# Recognizing a Small Heat Shock Protein Surface with a Helical Minibinder

The target is an Hsp20/alpha crystallin family protein from a Verrucomicrobiota bacterium, and the sequence shown may be one domain of it. Proteins of this family are small chaperones that help keep other proteins from aggregating.

Target sequence: MDMSREPEKQPRWWVPHTDVFVTDAGMTILVELAGTRKEDLEVTVEGGRLRIQGDRPHPYPGNHAGTTHLVREIEFGNFETVLEVPQGYEIKKAKASYAAGFFRIEVPKQL

The binder is a 75-residue helical minibinder.

Starting binder sequence: SRSEEMRAAFREAIRKMREIIERGRREGLSPEEVRAELEALREEFMRELEAIAGGESEEEQMQIQLAMFDAFMNS

Co-folded model of the target and the binder:
Amino acid sequence: MDMSREPEKQPRWWVPHTDVFVTDAGMTILVELAGTRKEDLEVTVEGGRLRIQGDRPHPYPGNHAGTTHLVREIEFGNFETVLEVPQGYEIKKAKASYAAGFFRIEVPKQL
Amino acid sequence: SRSEEMRAAFREAIRKMREIIERGRREGLSPEEVRAELEALREEFMRELEAIAGGESEEEQMQIQLAMFDAFMNS
Repeated sequence: MDMSREPEKQPRWWVPHTDVFVTDAGMTILVELAGTRKEDLEVTVEGGRLRIQGDRPHPYPGNHAGTTHLVREIEFGNFETVLEVPQGYEIKKAKASYAAGFFRIEVPKQL
Repeated sequence: SRSEEMRAAFREAIRKMREIIERGRREGLSPEEVRAELEALREEFMRELEAIAGGESEEEQMQIQLAMFDAFMNS
């Protein structure tokens, strides 16, 4: 299969599932990041973009010894996603929260 | 870069936050005492970020780092 011929295309960082939506109050970014610790989650701003990155640790320290996965779908390790913040939203007034496995950023409309 | 400096300051601030919370547990500090120390750390962190920031995009980065700090302080 031709798929095996892309050896160096991607970094090993996974992309978390993310919703981005707007309301009359502003823009909300919602990221599914259960199991990620505070110290392993960062957000940076670059030219109207928000970069959300971090590291979600594997929950089973002995995972390699004597483990056979029957289903394996959950992503662990380094992750990164980059999200555009359109003109008309005020990054300086953004609020964030991290609860129940969801990381949330709310960017209010510019007055 | 200034962005890298702000990220480094953020990581150190979060490490200090964890130490305050853990020491509060070990020493039996009240929630009010722990909160007071966290607010002092926040103010110190804000001053560090202000010293790094040099323009509009760095000011946005500074405010995002503060929002992240607040999210973790309140979680």

The site combines β-strands and neighboring loops. Target V43, V45, L50 and I91 offer an apolar surface, L41 and F103 extend it, and charged residues surround it: E39 and E42 are acidic, K38 and K92 basic. The starting binder meets this site with helices 1 and 3. On helix 1, R7 and R11 pair with E42. On helix 3, I64 and M68 cover apolar residues, Q61 hydrogen-bonds to the target backbone, and F72 lies over K38, L41 and Y98.

Structures and outcomes alike are computed, not measured: every binding effect described here is a prediction, and whether any of these designs really binds is unknown. Each variant is compared with the baseline, the best design so far.

## 1. R7N + F72L

One mutation falls on helix 1, the other near the end of helix 3. The variant is inferior by the score, and the baseline stays. Binder R7 makes a salt bridge with target E42 and packs against T44; N7 only grazes both. F72 loses its backbone hydrogen bond to K38 and its packing on L41 and Y98 when it becomes leucine, which rests on K38 and E39. Asparagine has no charge to offer E42, a likely part of the loss, but the two mutations are not separated.

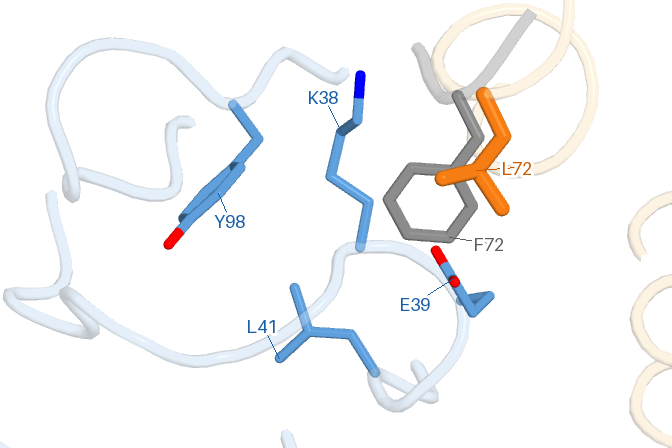
F72L with target residues K38, E39, L41 and Y98; the old side chain is gray, the new one orange and the target's residues blue. Throughout, dashed lines are the polar contacts of just the one model drawn; the text counts only contacts that most of the models share.

## 2. I14L + R18N + E59R

Two mutations sit on helix 1 and one at the start of the helix 3 contact surface. Predicted affinity falls, so the baseline is unchanged. I14 packs against target E39, whereas L14 makes only slight contact with K38 and E39. R18 trades its salt bridge with E39 for a hydrogen bond. E59 pairs with K92, but R59 has no lasting contact there. Arginine and K92 are both positive, so charge repulsion plausibly contributes.

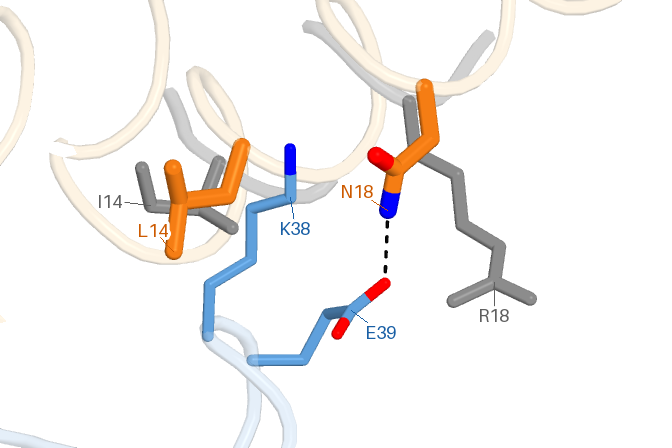
R18N and I14L with target residues K38 and E39.

## 3. E60F + Q61T

These neighbors on helix 3 both touch the target in the baseline. The variant comes out far behind in the prediction and is not carried forward. E60 packs on target I91 and K92, while Q61 packs on T44 and hydrogen-bonds to the backbone of V43 and V45. The model gives no trustworthy placement for the variant, so its new contacts cannot be read. Threonine is shorter than glutamine and may not reach the same backbone, though E60F could equally be responsible.

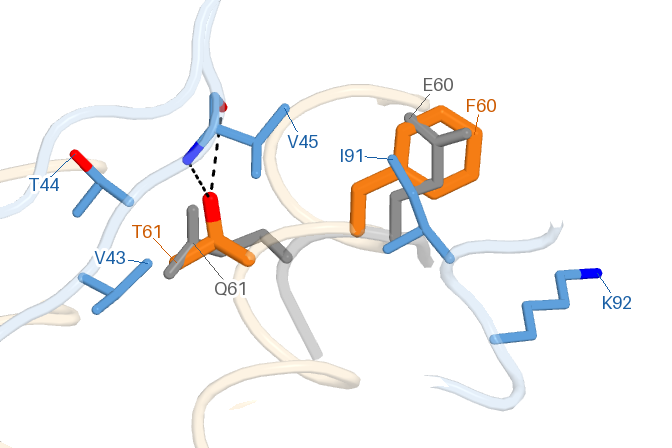
E60F and Q61T with target residues V43, T44, V45, I91 and K92.

## 4. F10L + E60T + M68L + A71Q

One mutation is on helix 1 and three are spread along helix 3. The combination is computed to be strongly unfavorable, and the baseline holds. F10 only brushes target L41 and E42. The other three have fuller contacts: E60 with I91 and K92, M68 with L41, V43 and F103, and A71 with A96 and S97. Glutamine is much larger than alanine and may crowd the surface at position 71. With four changes and no reliable variant pose, that remains a guess.

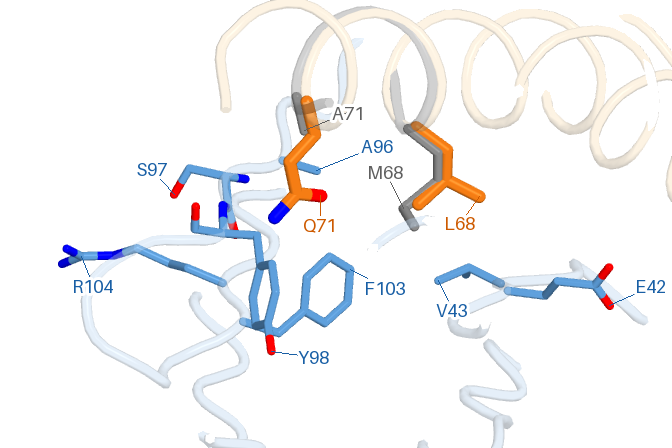
M68L and A71Q, laid onto the earlier design's pose, with target residues E42, V43, A96, S97, Y98, F103 and R104.

## 5. E60L + F72A

Both mutations are on helix 3, toward opposite ends of its contact surface. The variant is far inferior by the score; the baseline remains. E60 packs on target I91 and K92. F72 packs on K38, L41 and Y98, and its backbone hydrogen-bonds to K38. The variant's interface is not modelled with confidence. Alanine has far less surface than phenylalanine, so lost apolar cover is a reasonable suspect, but E60L is not tested apart from it.

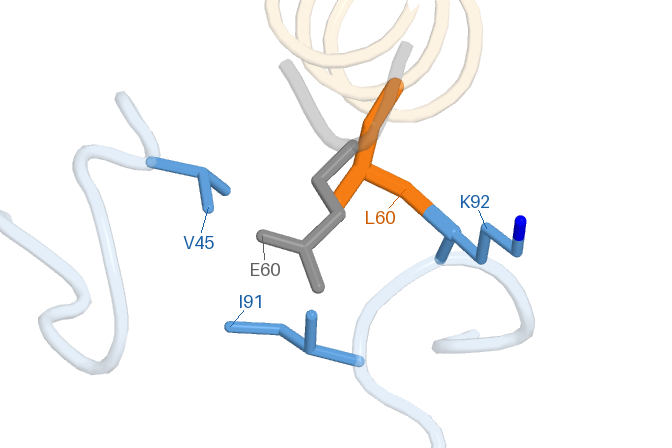
E60L with target residues V45, I91 and K92.

## 6. S3R + S57E + E60A

S3 lies near the start of helix 1; S57 and E60 are on helix 3. The variant is far superior by the score, and all three mutations enter the baseline. S3 merely grazes target T44, whereas R3 packs on E46 and forms a salt bridge with it. S57 has no lasting contact, but E57 packs on V45 and E46 and hydrogen-bonds to the backbone of E46 and G47. A60 gives up I91 and K92 for packing on V45. Opposite charges at R3 and E46 probably help, although the gain belongs to the group.

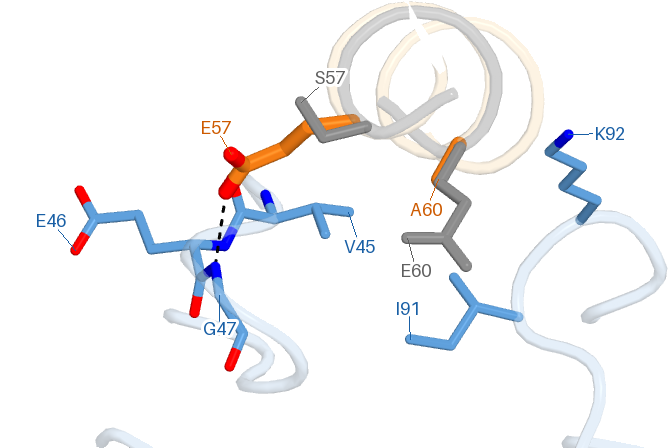
E60A and S57E with target residues V45, E46, G47, I91 and K92.

## 7. A60E + F72L

This variant restores glutamate at position 60 and places leucine at position 72, both on helix 3. Predicted affinity falls, and the baseline is kept. A60 packs on target V45 alone; E60 also reaches I91 and K92. Leucine loses F72's backbone hydrogen bond to K38 and its packing on L41, touching K38 and E39 instead. The smaller apolar surface at position 72 may outweigh the contacts added at 60, but the pair leaves this open.

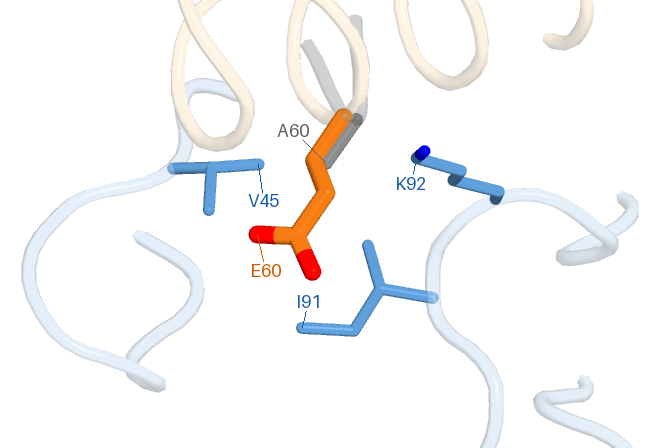
A60E with target residues V45, I91 and K92.

## 8. R7H + E57R + M68L

One helix 1 mutation joins two on helix 3. The variant falls far behind in the prediction, leaving the baseline as it was. R7 pairs with target E42 and packs on T44; E57 packs on V45 and E46 and hydrogen-bonds to the backbone of E46 and G47; M68 covers L41, V43 and F103. No dependable pose shows what replaces these contacts. E57R removes a negative charge and adds a positive one, a large change, yet its share of the loss is unknown.

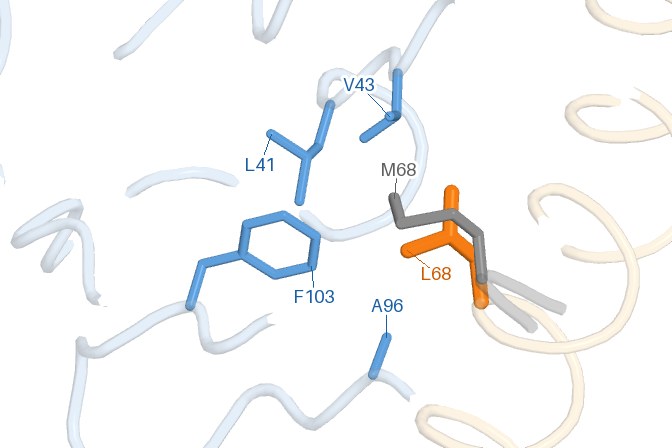
M68L with target residues L41, V43, A96 and F103.

## 9. R3K + R7F + A60V + F72Q

Helix 1 and helix 3 each receive two mutations. The variant is computed to be highly unfavorable, and none is carried forward. K3 swaps the salt bridge with target E46 for packing on T44 and a hydrogen bond to the backbone of V45. F7 still packs on E42 but no longer pairs with it. V60 adds contact with I91 and K92, while Q72 retains only K38. Phenylalanine cannot replace arginine's charge beside E42, a probable cost among several changes.

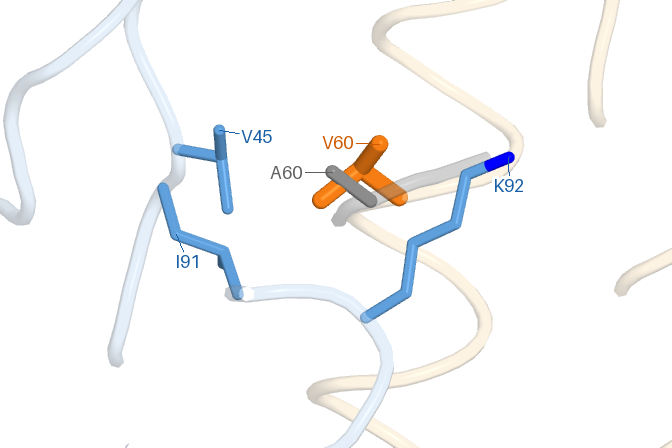
A60V with target residues V45, I91 and K92.

## 10. R11K + R18G

Both mutations are on helix 1. The variant is superior by the score, and K11 and G18 join the baseline. K11 keeps the salt bridge with target E42 but not R11's packing on it. G18 has no lasting contact, so R18's salt bridge with E39 disappears. Elsewhere, F72 regains packing on Y98, and Q61 regains its hydrogen bond to the backbone of V43. R18 also sits near target R37, and removing that like charge may help; since R18N removed it too in an inferior variant, this explanation is tentative.

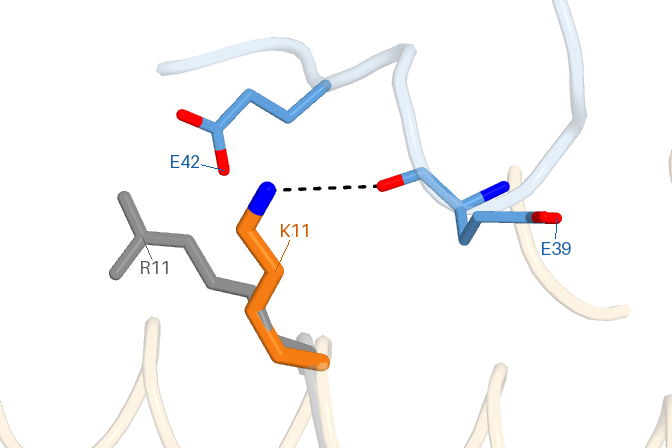
R11K with target residues E39 and E42.

## 11. F10L + E59A + Q63R + A67G

One mutation is on helix 1 and three are on helix 3. The variant is far inferior by the score, so the baseline stands. F10 has slight contact with target L41, E59 pairs with K92, Q63 packs on K92, and A67 packs on K95. The variant cannot be placed confidently. Arginine at position 63 would bring positive charge toward a positive lysine, which is unlikely to help, but four simultaneous changes hide the main cause.

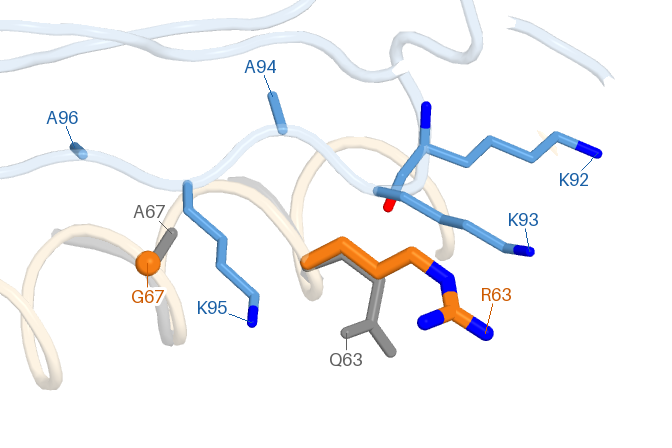
Q63R and A67G with target residues K92, K93, A94, K95 and A96.

## 12. K11R + M68V + F72L

K11 is on helix 1, M68 and F72 on helix 3. The prediction puts this variant about level with the baseline, which is retained. R11 keeps the salt bridge with target E42. V68 packs only on V43, losing L41 and F103. L72 gives up L41 but still packs on K38 and Y98, with a backbone hydrogen bond to K38. Every replacement preserves charge or apolar character, which may explain the small net effect, though opposing effects could also cancel.

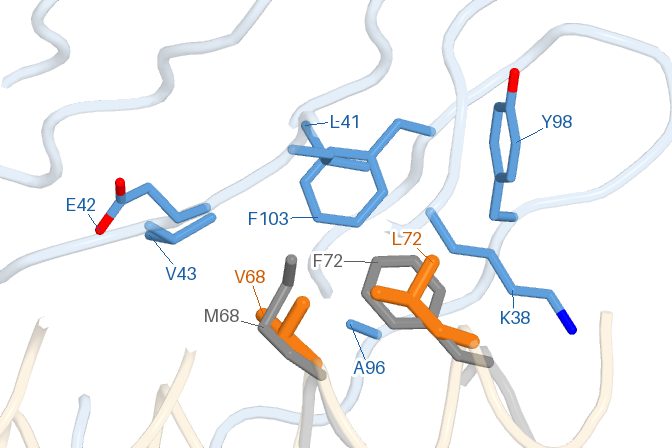
F72L and M68V with target residues K38, L41, E42, V43, A96, Y98 and F103.

## 13. E56Y + Q61K + F72E

All three mutations are on helix 3. Predicted affinity falls sharply, and the baseline is unchanged. E56 pairs with target K92. Q61 packs on T44 and hydrogen-bonds to the backbone of V43 and V45, while F72 packs on K38, L41 and Y98. The variant's placement is too uncertain to reveal new contacts. Glutamate is charged where phenylalanine covers apolar L41, a plausible liability, but the group does not isolate it.

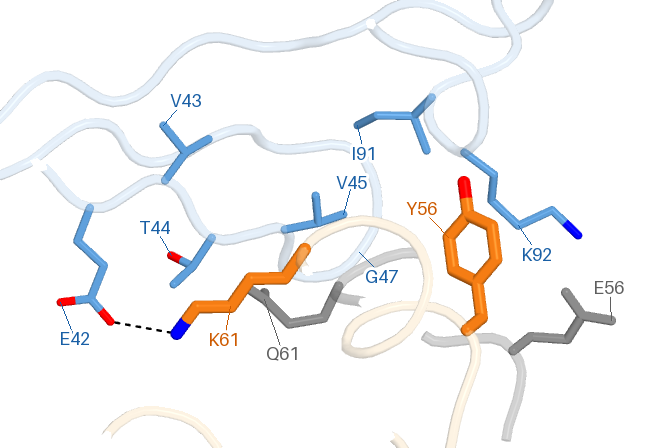
Q61K and E56Y with target residues E42, V43, T44, V45, G47, I91 and K92.

## 14. F10I + I64F

F10 is on helix 1; I64 is in the middle of the helix 3 contact surface. The variant comes out far behind in the prediction, so neither mutation is kept. F10 makes only slight contact with target L41, whereas I64 packs on V43, V45, L50 and I91. The model offers no secure view of the altered interface. Phenylalanine is bulkier than isoleucine and may not fit among these residues, although F10I could also contribute.

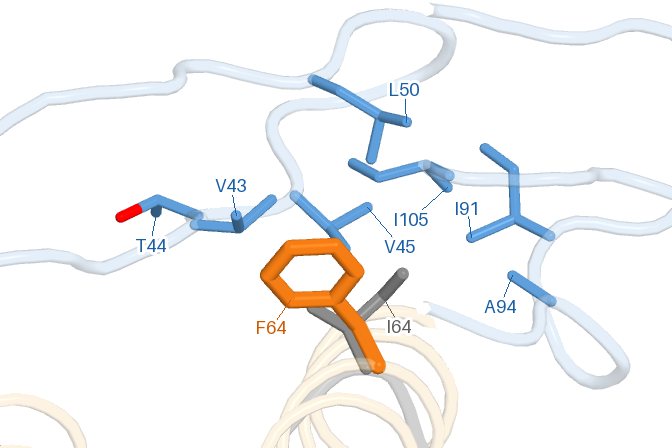
I64F, laid onto the earlier design's pose, with target residues V43, T44, V45, L50, I91, A94 and I105.

## 15. G55T + Q65Y + A67M + M68T

G55 is in the loop before helix 3, and the other three positions are on that helix. The variant is superior by the score, and all four mutations enter the baseline. T55, like G55, lacks lasting contact. Q65 has none either, but Y65 packs on target E42 and hydrogen-bonds to it. M67 extends A67's contact with K95 to A94, A96 and I105, while T68 just grazes V43. Methionine's larger apolar side chain probably compensates for the cover lost at 68, though the gain is shared by the group.

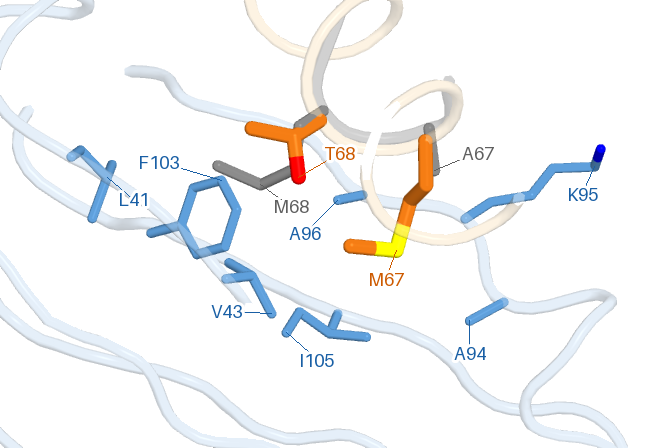
A67M and M68T with target residues L41, V43, A94, K95, A96, F103 and I105.

## 16. Q61V + Q63Y + T68K

These three mutations are on helix 3. The variant is computed to be strongly unfavorable, and the baseline remains. Q61 packs on target T44 and V45 and hydrogen-bonds to the backbone of V43 and V45; Q63 packs on K92; T68 has slight contact with V43. The modelled variant has no reliable position at the site. Valine's side chain cannot hydrogen-bond, so losing Q61's polar contacts is a likely contributor, with the other two mutations still in question.

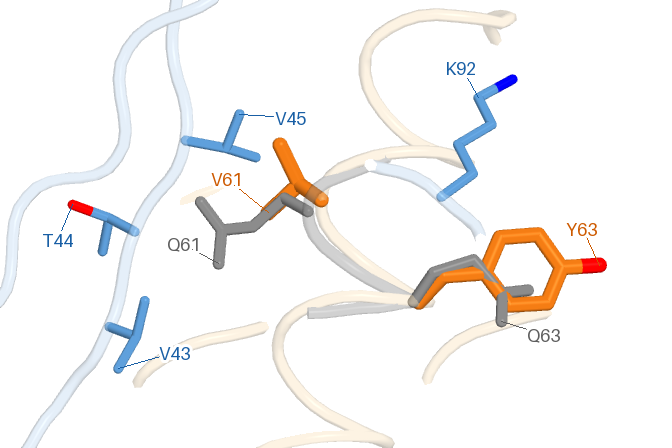
Q61V and Q63Y, laid onto the earlier design's pose, with target residues V43, T44, V45 and K92.

## 17. E59A + Q63E

Both mutations are on helix 3, near target K92. The variant scores about the same as the baseline, which is not replaced. E59 has only slight contact with K92, and A59 has none that lasts. E63 packs on K92 as Q63 does. Little contact changes, which fits the nearly level prediction.

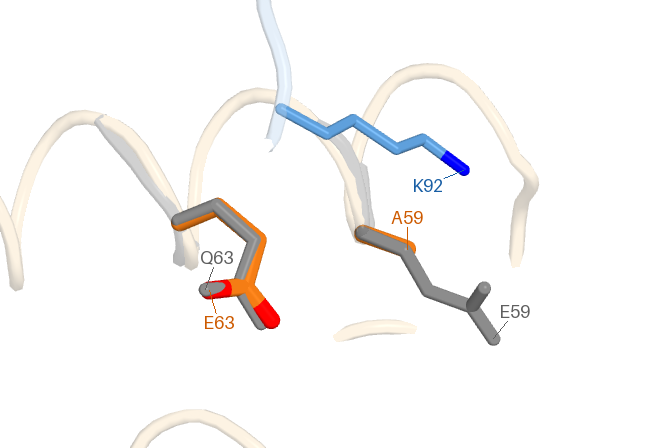
Q63E and E59A with target residue K92.

## The Final Design

The best design overall is the baseline established by G55T + Q65Y + A67M + M68T, which also carries S3R, S57E, E60A, R11K and R18G. It is predicted to be far better than the starting binder, and its modelled interface is confident.

Final binder sequence: SRREEMRAAFKEAIRKMGEIIERGRREGLSPEEVRAELEALREEFMRELEAIAGTEEEEAQMQIYLMTFDAFMNS

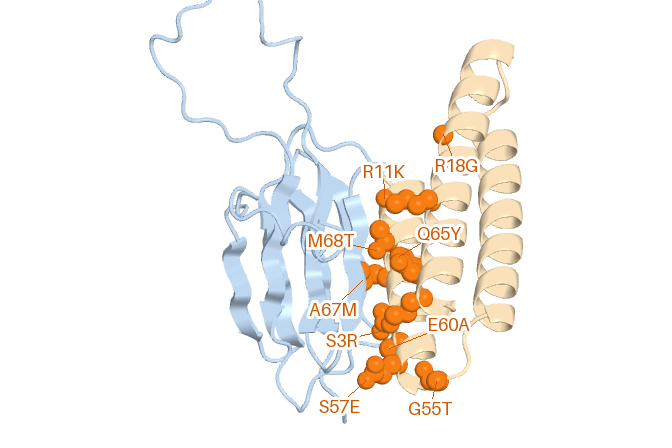
The whole final complex, with the target pale blue, the binder pale orange and side chains that differ from the start shown as orange spheres.

## What This Target Wants from a Binder

The predictions favor an apolar center on helix 3 framed by polar and charged contacts. Position 64 suits isoleucine, which covers target V43, V45, L50 and I91; the one bulkier replacement appears in a far inferior variant. Position 67 appears to suit methionine, which reaches A94, A96 and I105, whereas position 68 tolerates valine or threonine in some combinations. Position 72 favors a large apolar side chain: leucine is sometimes tolerated, but alanine, glutamine and glutamate all occur in far inferior groups.

Position 61 favors glutamine, whose side chain bonds to the backbone of V43 and V45; threonine, lysine and valine each accompany large predicted losses. On helix 1, arginine at position 7 suits acidic E42, and asparagine, histidine and phenylalanine all appear in losing groups. Position 11 accepts lysine or arginine. Tyrosine at position 65 adds another polar contact with E42, within a favorable group.

The advice to avoid positive charge near K92 is tentative, as is alanine at position 60, where larger side chains gain contacts without a better prediction. Most mutations are tested together, so these preferences are guides for further testing, not isolated effects.